Scientist: The target is the NIF system FeS cluster assembly NifU N-terminal domain-containing protein.

Its sequence is: MEKGIPSDMYREHILELYKSPSNFGTLKNPSHESTEYNSVCGDEITIQLLIKNKVVKDIKFSGSGCVISTVSASLLTDKIKGMSPEDVKELSNKDILKLLKIKITPARIKCALLSLEAAKKALK

The starting nanobody is: QVQLVESGGGLVQPRGSLRLSCAASGFTFSFAKMSWYRQAPGKEREMVSTINGFNGITNYSDSVKGRFTISRDNAKNTVYLHMNSLKPEDTAVYYCNAQDLEYDPWGQGTQVTVSS

Predicted structure:
């Protein structure tokens, strides 16, 4: 089945997200924060959340991520804005891999999951 | 087709300097996060330094901070590791790694030996 976005076009979309990721930066007054590090690839991601009225009102991420971890963080932070903290805690590894819509090798799976780990730890 | 080739290793005296190079081909170099790792006999491979694509943000292990400098030349598809104030514990095979969207190739390594 050869339907949907061709791999070359989706590759370009991913690279554009890498160049200009959603929600990249820092929050002035975050209510929750965590920094996670992946020793295998050297990536570091900080997630900052503003929780208000039991909703993720705002979220930012920063750090030194590779293409996979940066794009994953951009897509994840868009997804969880507006969610309850309880729903964020219930997000699975499969949910994040599904957002990426590309095949992730076993060696790169930890890169893809780093932002989710940071978001969950920020809420504990 | 996807290839990383390290060079510049050798034998050097303590407090000496060395520059490693890693030439890349077969992928979009400017997007890739480039890294240097090293492995001493009987030890696990460890991260030494990384440099991101586009924004150029660097990172260093604590053991090399202030002594090593990573840089990249996107026009030559090459990443460098400038090693200063070398110590016998820096003796290892140094590997180049790239993390592109689809590929995460490794080079074959270049030996750095710092005499005691």
């Amino acid at each position: 089945m050869e339907k949907g976005i061709p791999s070359d076009m989706y590759r370009e979309h991913i690279l554009e997200l890498y160049k200009s990721p959603s929600n990249f930066g820092t929050l002035k007054n975050p209510s929750h924060e965590s920094t996670e590090y992946n020793s295998v690839c050297g990536d570091e991601i900080t997630i900052q959340l503003l929780i208000k009225n039991k909703v993720v009102k705002d979220i930012k991420f920063s750090g030194s991520g590779c293409v996979i971890s940066t794009v994953s963080a951009s897509l994840l932070t868009d997804k969880i804005k507006g969610m309850s903290p309880e729903d964020v805690k219930e997000l699975s590894n499969k949910d994040i891999l599904k957002l990426l819509k590309i095949k992730i090798t076993p060696a790169r799976i930890k890169c893809a999951l780093l932002s989710l780990e940071a978001a969950k730890k920020a809420l504990k | 087709q996807v290839q990383l080739v390290e060079s510049g290793g050798g034998l050097v005296q303590p407090r000496g300097s060395l520059r490693l190079s890693c030439a890349a081909s077969g992928f979009t170099f400017s997007f890739a996060k480039m890294s240097w790792y090293r492995q001493a006999p009987g030890k696990e491979r460890e991260m030494v330094s990384t440099i991101n694509g586009f924004n150029g943000i660097t990172n260093y292990s604590d053991s090399v901070k202030g002594r090593f400098t990573i840089s990249r030349d996107n026009a030559k598809n090459t990443v460098y590791l400038h090693m200063n104030s070398l110590k016998p514990e820096d003796t290892a095979v140094y590997y180049c790694n790239a993390q592109d969207l689809e590929y995460d190739p490794w080079g074959q390594g270049t030996q750095v030996t710092v005499s005691s």

Colleague: Every structure and every verdict here comes from prediction, with no measured affinity behind it.

Scientist: What does K33V do, in the binder's CDR1?

Colleague: The starting design has no reliable placement on the target, so the lysine has no contacts to describe. The variant comes out behind in the prediction. It cannot be placed reliably either, which leaves the drop unexplained. The starting design remains the template, the best design so far and the basis for the next mutation.

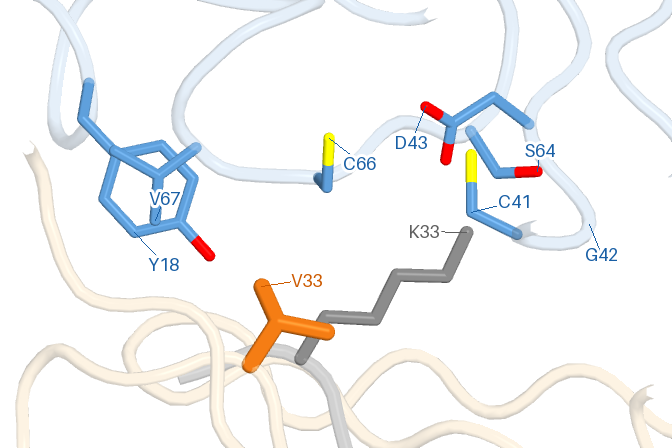
K33V is shown with the old side chain in gray, the new one in orange, and target residues including G42, D43 and C66 in blue. In every panel, a dashed line is a polar contact in that particular model; the discussion ignores those that don't recur across predictions.

Scientist: And N52D, in CDR2?

Colleague: The asparagine likewise has no dependable contacts. With aspartate, the design is far more likely to bind, by the model, and becomes the template. It now takes a definite position, with D52 against target S64 and G65 and hydrogen-bonded to the G65 backbone. A carboxylate is a strong acceptor for backbone NH groups, so it may anchor CDR2 on this target loop.

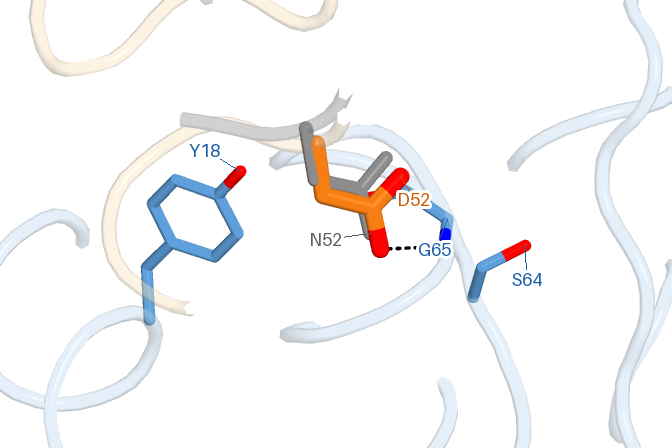
N52D is shown with target Y18, S64 and G65.

Scientist: What about F54Y, also in CDR2?

Colleague: The phenylalanine rests against target Y18 and K19. The prediction is essentially unchanged, so the template keeps F54. Tyrosine touches the same residues, which suggests that the shared ring does the work and the hydroxyl adds little.

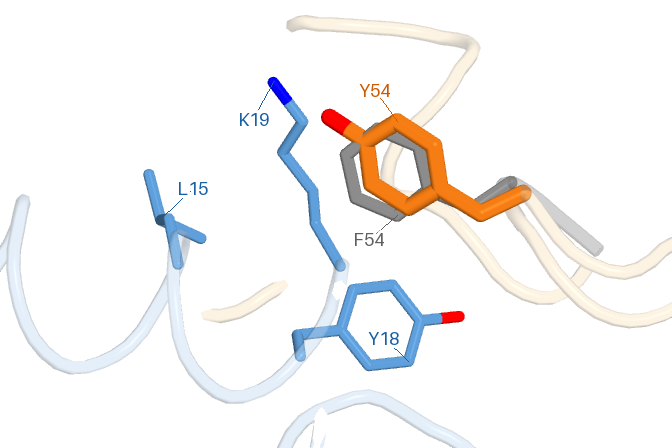
F54Y appears beside target L15, Y18 and K19.

Scientist: How does L101V fare in CDR3?

Colleague: The leucine sits against target R11, I14 and V67. The modelled interface deteriorates sharply, and L101 stays. With valine, the binder no longer has a trustworthy position. Valine is shorter and branches next to the backbone, so it probably cannot reach this largely nonpolar patch as leucine does.

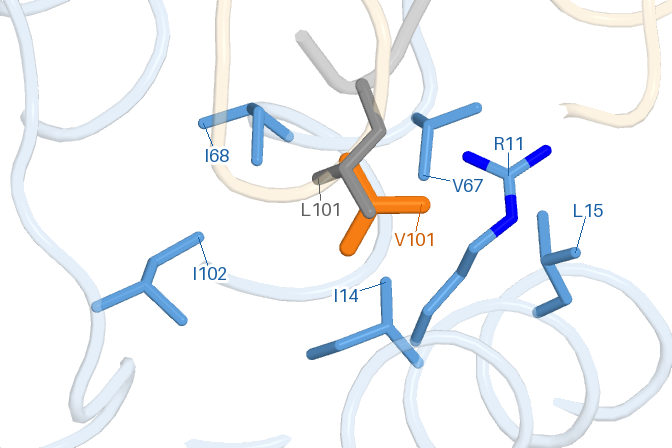
L101V is shown among target residues including R11, I14 and V67.

Scientist: What happens with F31D, in CDR1?

Colleague: The phenylalanine touches target L15 and K19, while its backbone hydrogen-bonds to target Y18. The variant comes out about level in the prediction and is not kept. Aspartate retains the backbone bond and loses the packing, while binder M47 gains contact with target Y37. Either those changes offset each other or the ring contributes little.

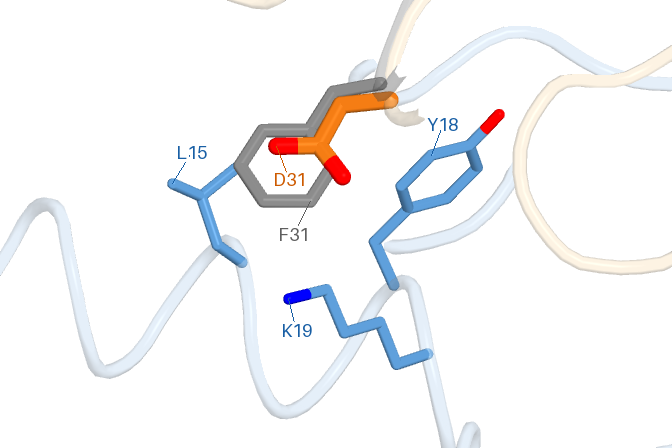
F31D is shown with target L15, Y18 and K19.

Scientist: And F31L at the same position?

Colleague: It replaces the same ring, lying against target L15 and K19. The modelled interface improves, and L31 joins the template. Leucine keeps the backbone bond to target Y18 and lies against both Y18 and K19. A smaller, more flexible nonpolar side chain may fit this helix better, though the contacts change too little to settle the reason.

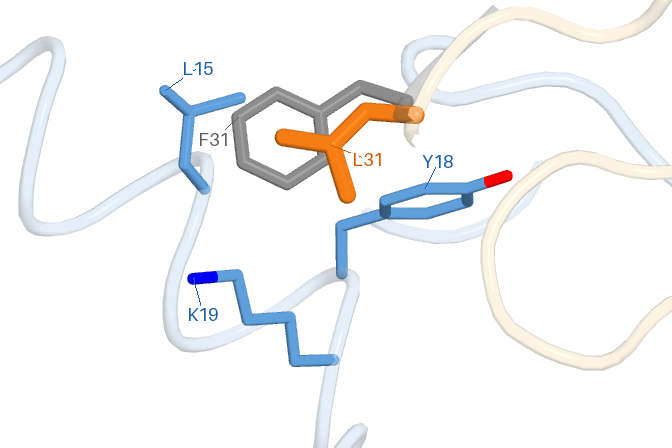
F31L appears beside target L15, Y18 and K19.

Scientist: What does D52N do, restoring the original CDR2 residue?

Colleague: Here the aspartate touches target S64 and hydrogen-bonds to it and to the G65 backbone. The variant is predicted to bind much more weakly, so D52 stays. No dependable placement remains. Since asparagine is nearly the same size, the charged carboxylate seems to be what matters.

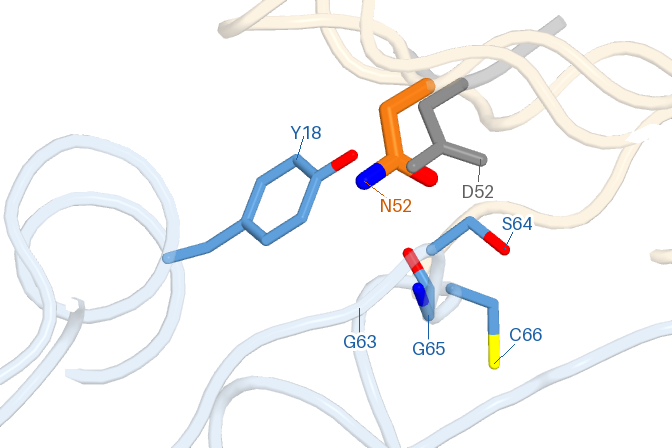
D52N is shown with target Y18 and the loop from G63 to C66.

Scientist: What about its neighbor, with G53L?

Colleague: The glycine's backbone hydrogen-bonds to target Y18. Leucine falls far behind in the prediction, and the template keeps glycine. The binder cannot be placed with any certainty. There may be no room for a side chain here, or CDR2 may need a backbone shape that glycine adopts most easily.

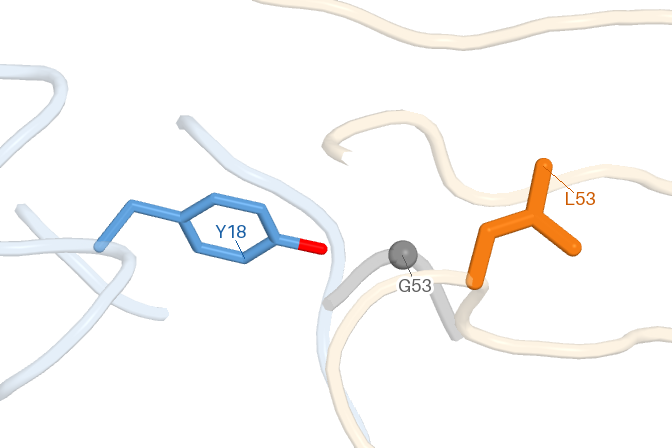
G53L is shown beside target Y18.

Scientist: How does F54T compare with the template?

Colleague: The ring it replaces covers target Y18 and K19. By the model, this variant is less likely to bind, and it is dropped. Threonine touches Y18 but not K19. Binder D52 also loses its hydrogen bond to target S64, although binder N59 gains one there and binder K33 gains one to the target's C41 backbone. Given the tyrosine result, a broad aromatic face probably spans these helix residues better than a small polar group.

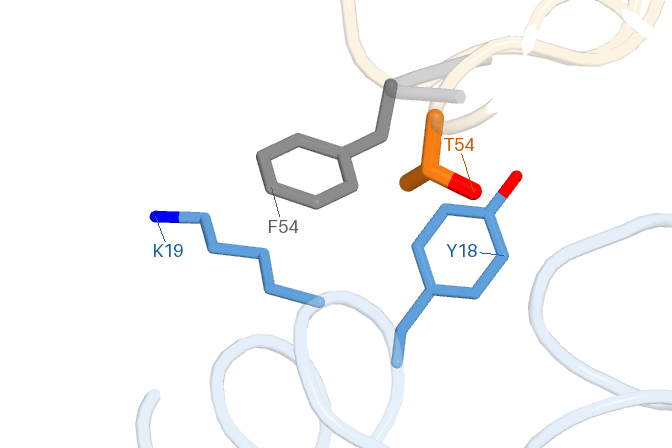
F54T appears with target Y18 and K19.

Scientist: What about K33R, in CDR1?

Colleague: The lysine now forms a salt bridge with target D43, hydrogen-bonds to the G42 backbone and touches G65 and C66. With arginine the modelled interface deteriorates, so K33 stays. Arginine keeps those contacts and adds a bond to the target's C41 backbone, but binder D52 loses its bond to target S64. The larger charged group may disturb its neighbor, so extra contacts at one residue need not help the whole interface.

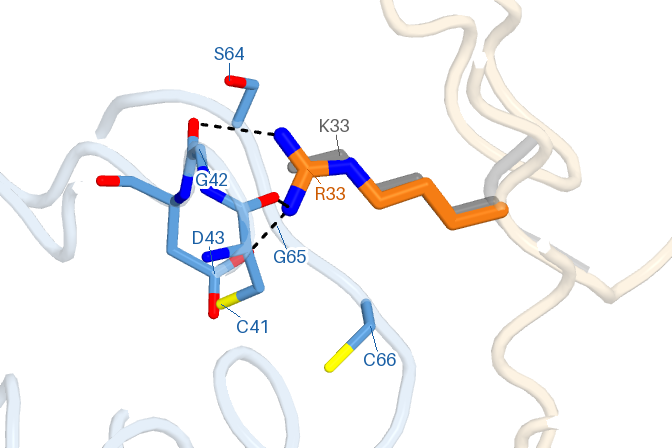
K33R is shown with target residues including C41, G42, D43 and S64.

Scientist: And N59L, in CDR2?

Colleague: The asparagine only grazes target G42 and E44. Leucine comes out ahead in the prediction and is carried forward. It settles against target E44 and S64, while binder Q99 shifts from target C66 to C41. Even polar residues have carbon atoms to pack against, and leucine probably fills this space more snugly.

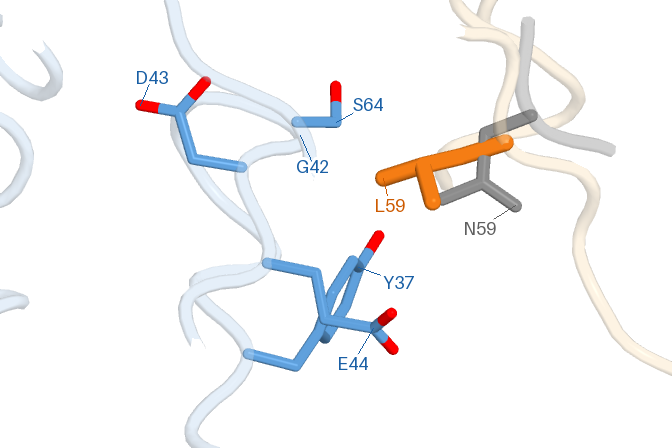
N59L is shown with target residues including G42, E44 and S64.

Scientist: What does G53W do?

Colleague: It puts a large ring on the CDR2 glycine whose backbone bonds to target Y18. The variant is far less likely to bind, by the model, and is discarded. As with leucine, no reliable arrangement emerges. Both results fit a cramped site or a need for glycine's flexibility, without distinguishing between them.

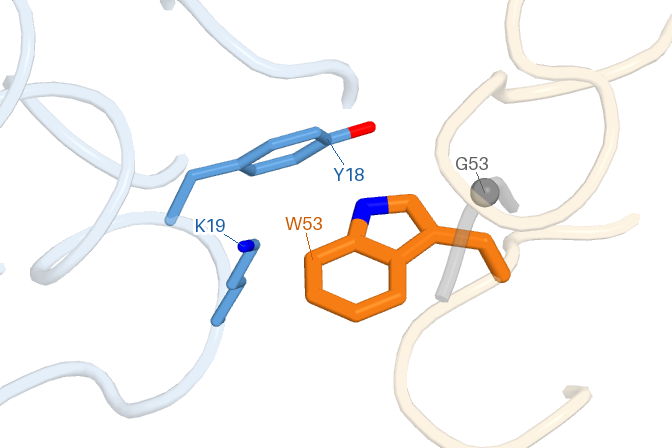
G53W appears beside target Y18 and K19.

Scientist: How about Q99Y, in CDR3?

Colleague: The glutamine lies against target C41 and R108. Tyrosine is predicted to bind more weakly, leaving the template as it is. It touches target C66, I68 and R108 but leaves C41. Binder D104 gains a salt bridge to target R108, yet binder D100 loses its backbone bond to that arginine, and binder F54 loses contact with target Y18. The rigid ring may shift the binder enough to loosen contacts some distance away.

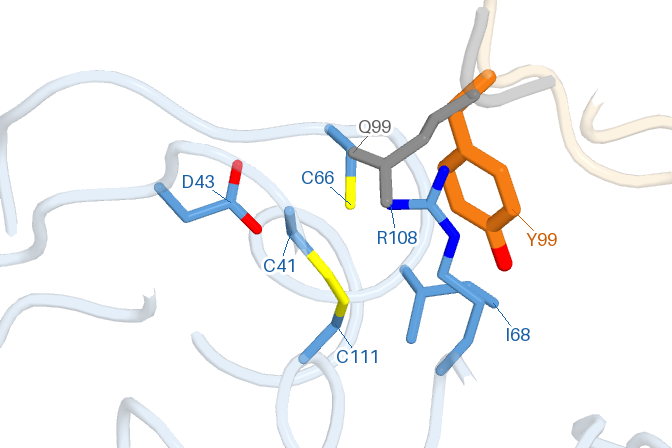
Q99Y is shown with target residues including C41, C66, I68 and R108.

Scientist: What happens with L31E, in CDR1?

Colleague: In this template the leucine touches target L15, Y18 and K19. The modelled interface holds about steady, and L31 is retained. Glutamate keeps the L15 contact and forms a salt bridge with target R11, which binder E102 stops packing against. Binder K33 and I57 pick up target G65 and F24, respectively. These gains plausibly balance the lost packing.

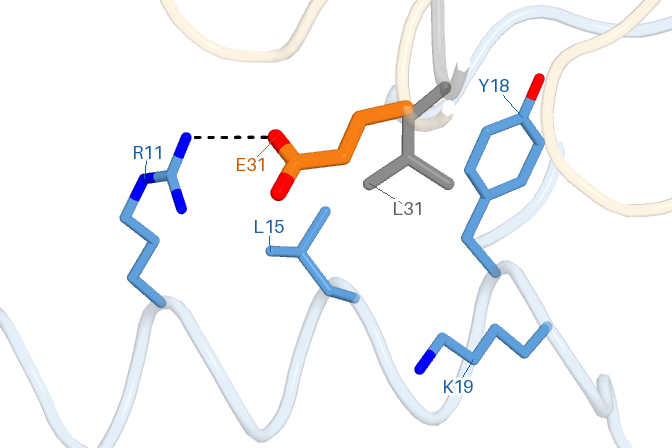
L31E is shown with target R11, L15, Y18 and K19.

Scientist: And D52N, now that L59 is present?

Colleague: The aspartate sits against target S64 and G65, hydrogen-bonding to the serine and to the glycine's backbone. Asparagine again comes out far behind in the prediction, so D52 stays. This time the binder can be placed, with N52 bonding to target Y18 and the G65 backbone. However, neither it nor binder K33 bonds to target S64, and binder G53 loses its bond to Y18. The carboxylate appears to organize a network that extends beyond its own contacts.

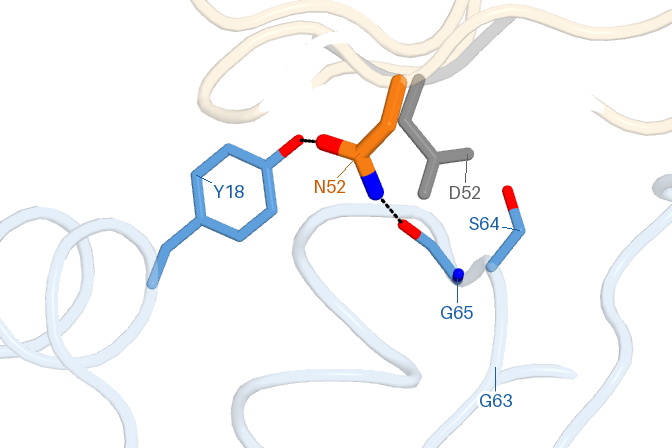
D52N appears with target Y18, G63, S64 and G65.

Scientist: What about D52E?

Colleague: It replaces the same aspartate, bonded to target S64 and G65, with a longer acid. Predicted binding is much weaker, and the mutation is not adopted. Glutamate still touches both residues and bonds to the G65 backbone, but lacks the S64 bond. Binder K33 and G53 again lose their bonds to target S64 and Y18. The network apparently needs aspartate's short reach as well as its charge.

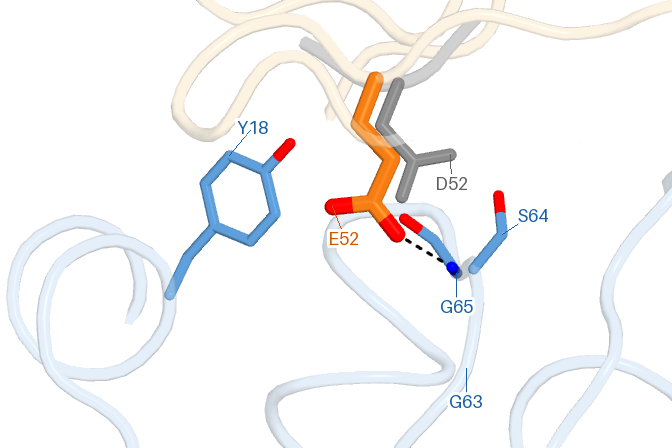
D52E is shown with target Y18, G63, S64 and G65.

Scientist: How does Q99R fare in CDR3?

Colleague: The glutamine still rests against target C41 and R108. This variant is predicted to bind more tightly and becomes the template. Arginine keeps both contacts and adds hydrogen bonds to the backbone of target V40 and C41. Its flexible chain can probably reach carbonyls that tyrosine's ring cannot, and those bonds seem to outweigh the nearby positive charge of target R108.

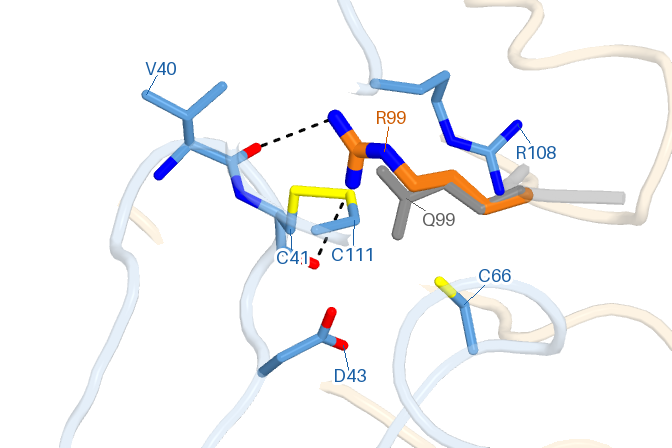
Q99R is shown with target residues including V40, C41 and R108.

Scientist: Which design is best overall?

Colleague: The one carrying F31L, N52D, N59L and Q99R. By the model, it is far more likely to bind than the starting design, and its interface is predicted with confidence.

Its sequence is: QVQLVESGGGLVQPRGSLRLSCAASGFTFSLAKMSWYRQAPGKEREMVSTIDGFNGITLYSDSVKGRFTISRDNAKNTVYLHMNSLKPEDTAVYYCNARDLEYDPWGQGTQVTVSS

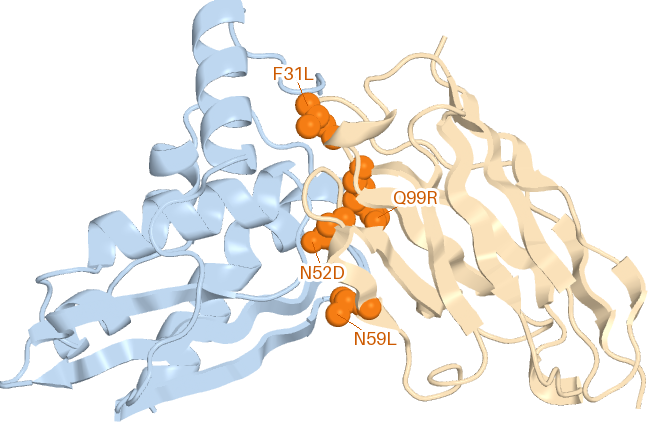
The whole final complex is shown with the target in pale blue, the binder in pale orange and the side chains that differ from the start as orange spheres.

Scientist: So what does this target want from a binder?

Colleague: The predictions favor a precise polar center facing the target's loops. Binder D52 supplies a short acid for target S64 and G65, while binder K33 pairs with target D43 and bonds to G42 and S64. The target's backbone from S39 to G42 suits hydrogen-bonding side chains, supplied by binder R99 and by the binder's own framework Y37, although no variant tests that tyrosine.

Around this center, they favor close packing. That means leucine at binder position 101 for target I14 and V67, an aromatic ring at 54 for target Y18 and K19, and leucine at 59 for target E44 and S64. Glycine is preferred at binder position 53, where the backbone meets target Y18. Binder position 31 is more tolerant, with leucine and glutamate faring about equally.

On the binder, the predictions argue most strongly against neutralizing or lengthening D52, putting bulk on G53 and shortening L101. They also disfavor valine or arginine at 33, threonine at 54 and tyrosine at 99. Near the polar center, they favor new contacts that leave the neighboring hydrogen bonds intact.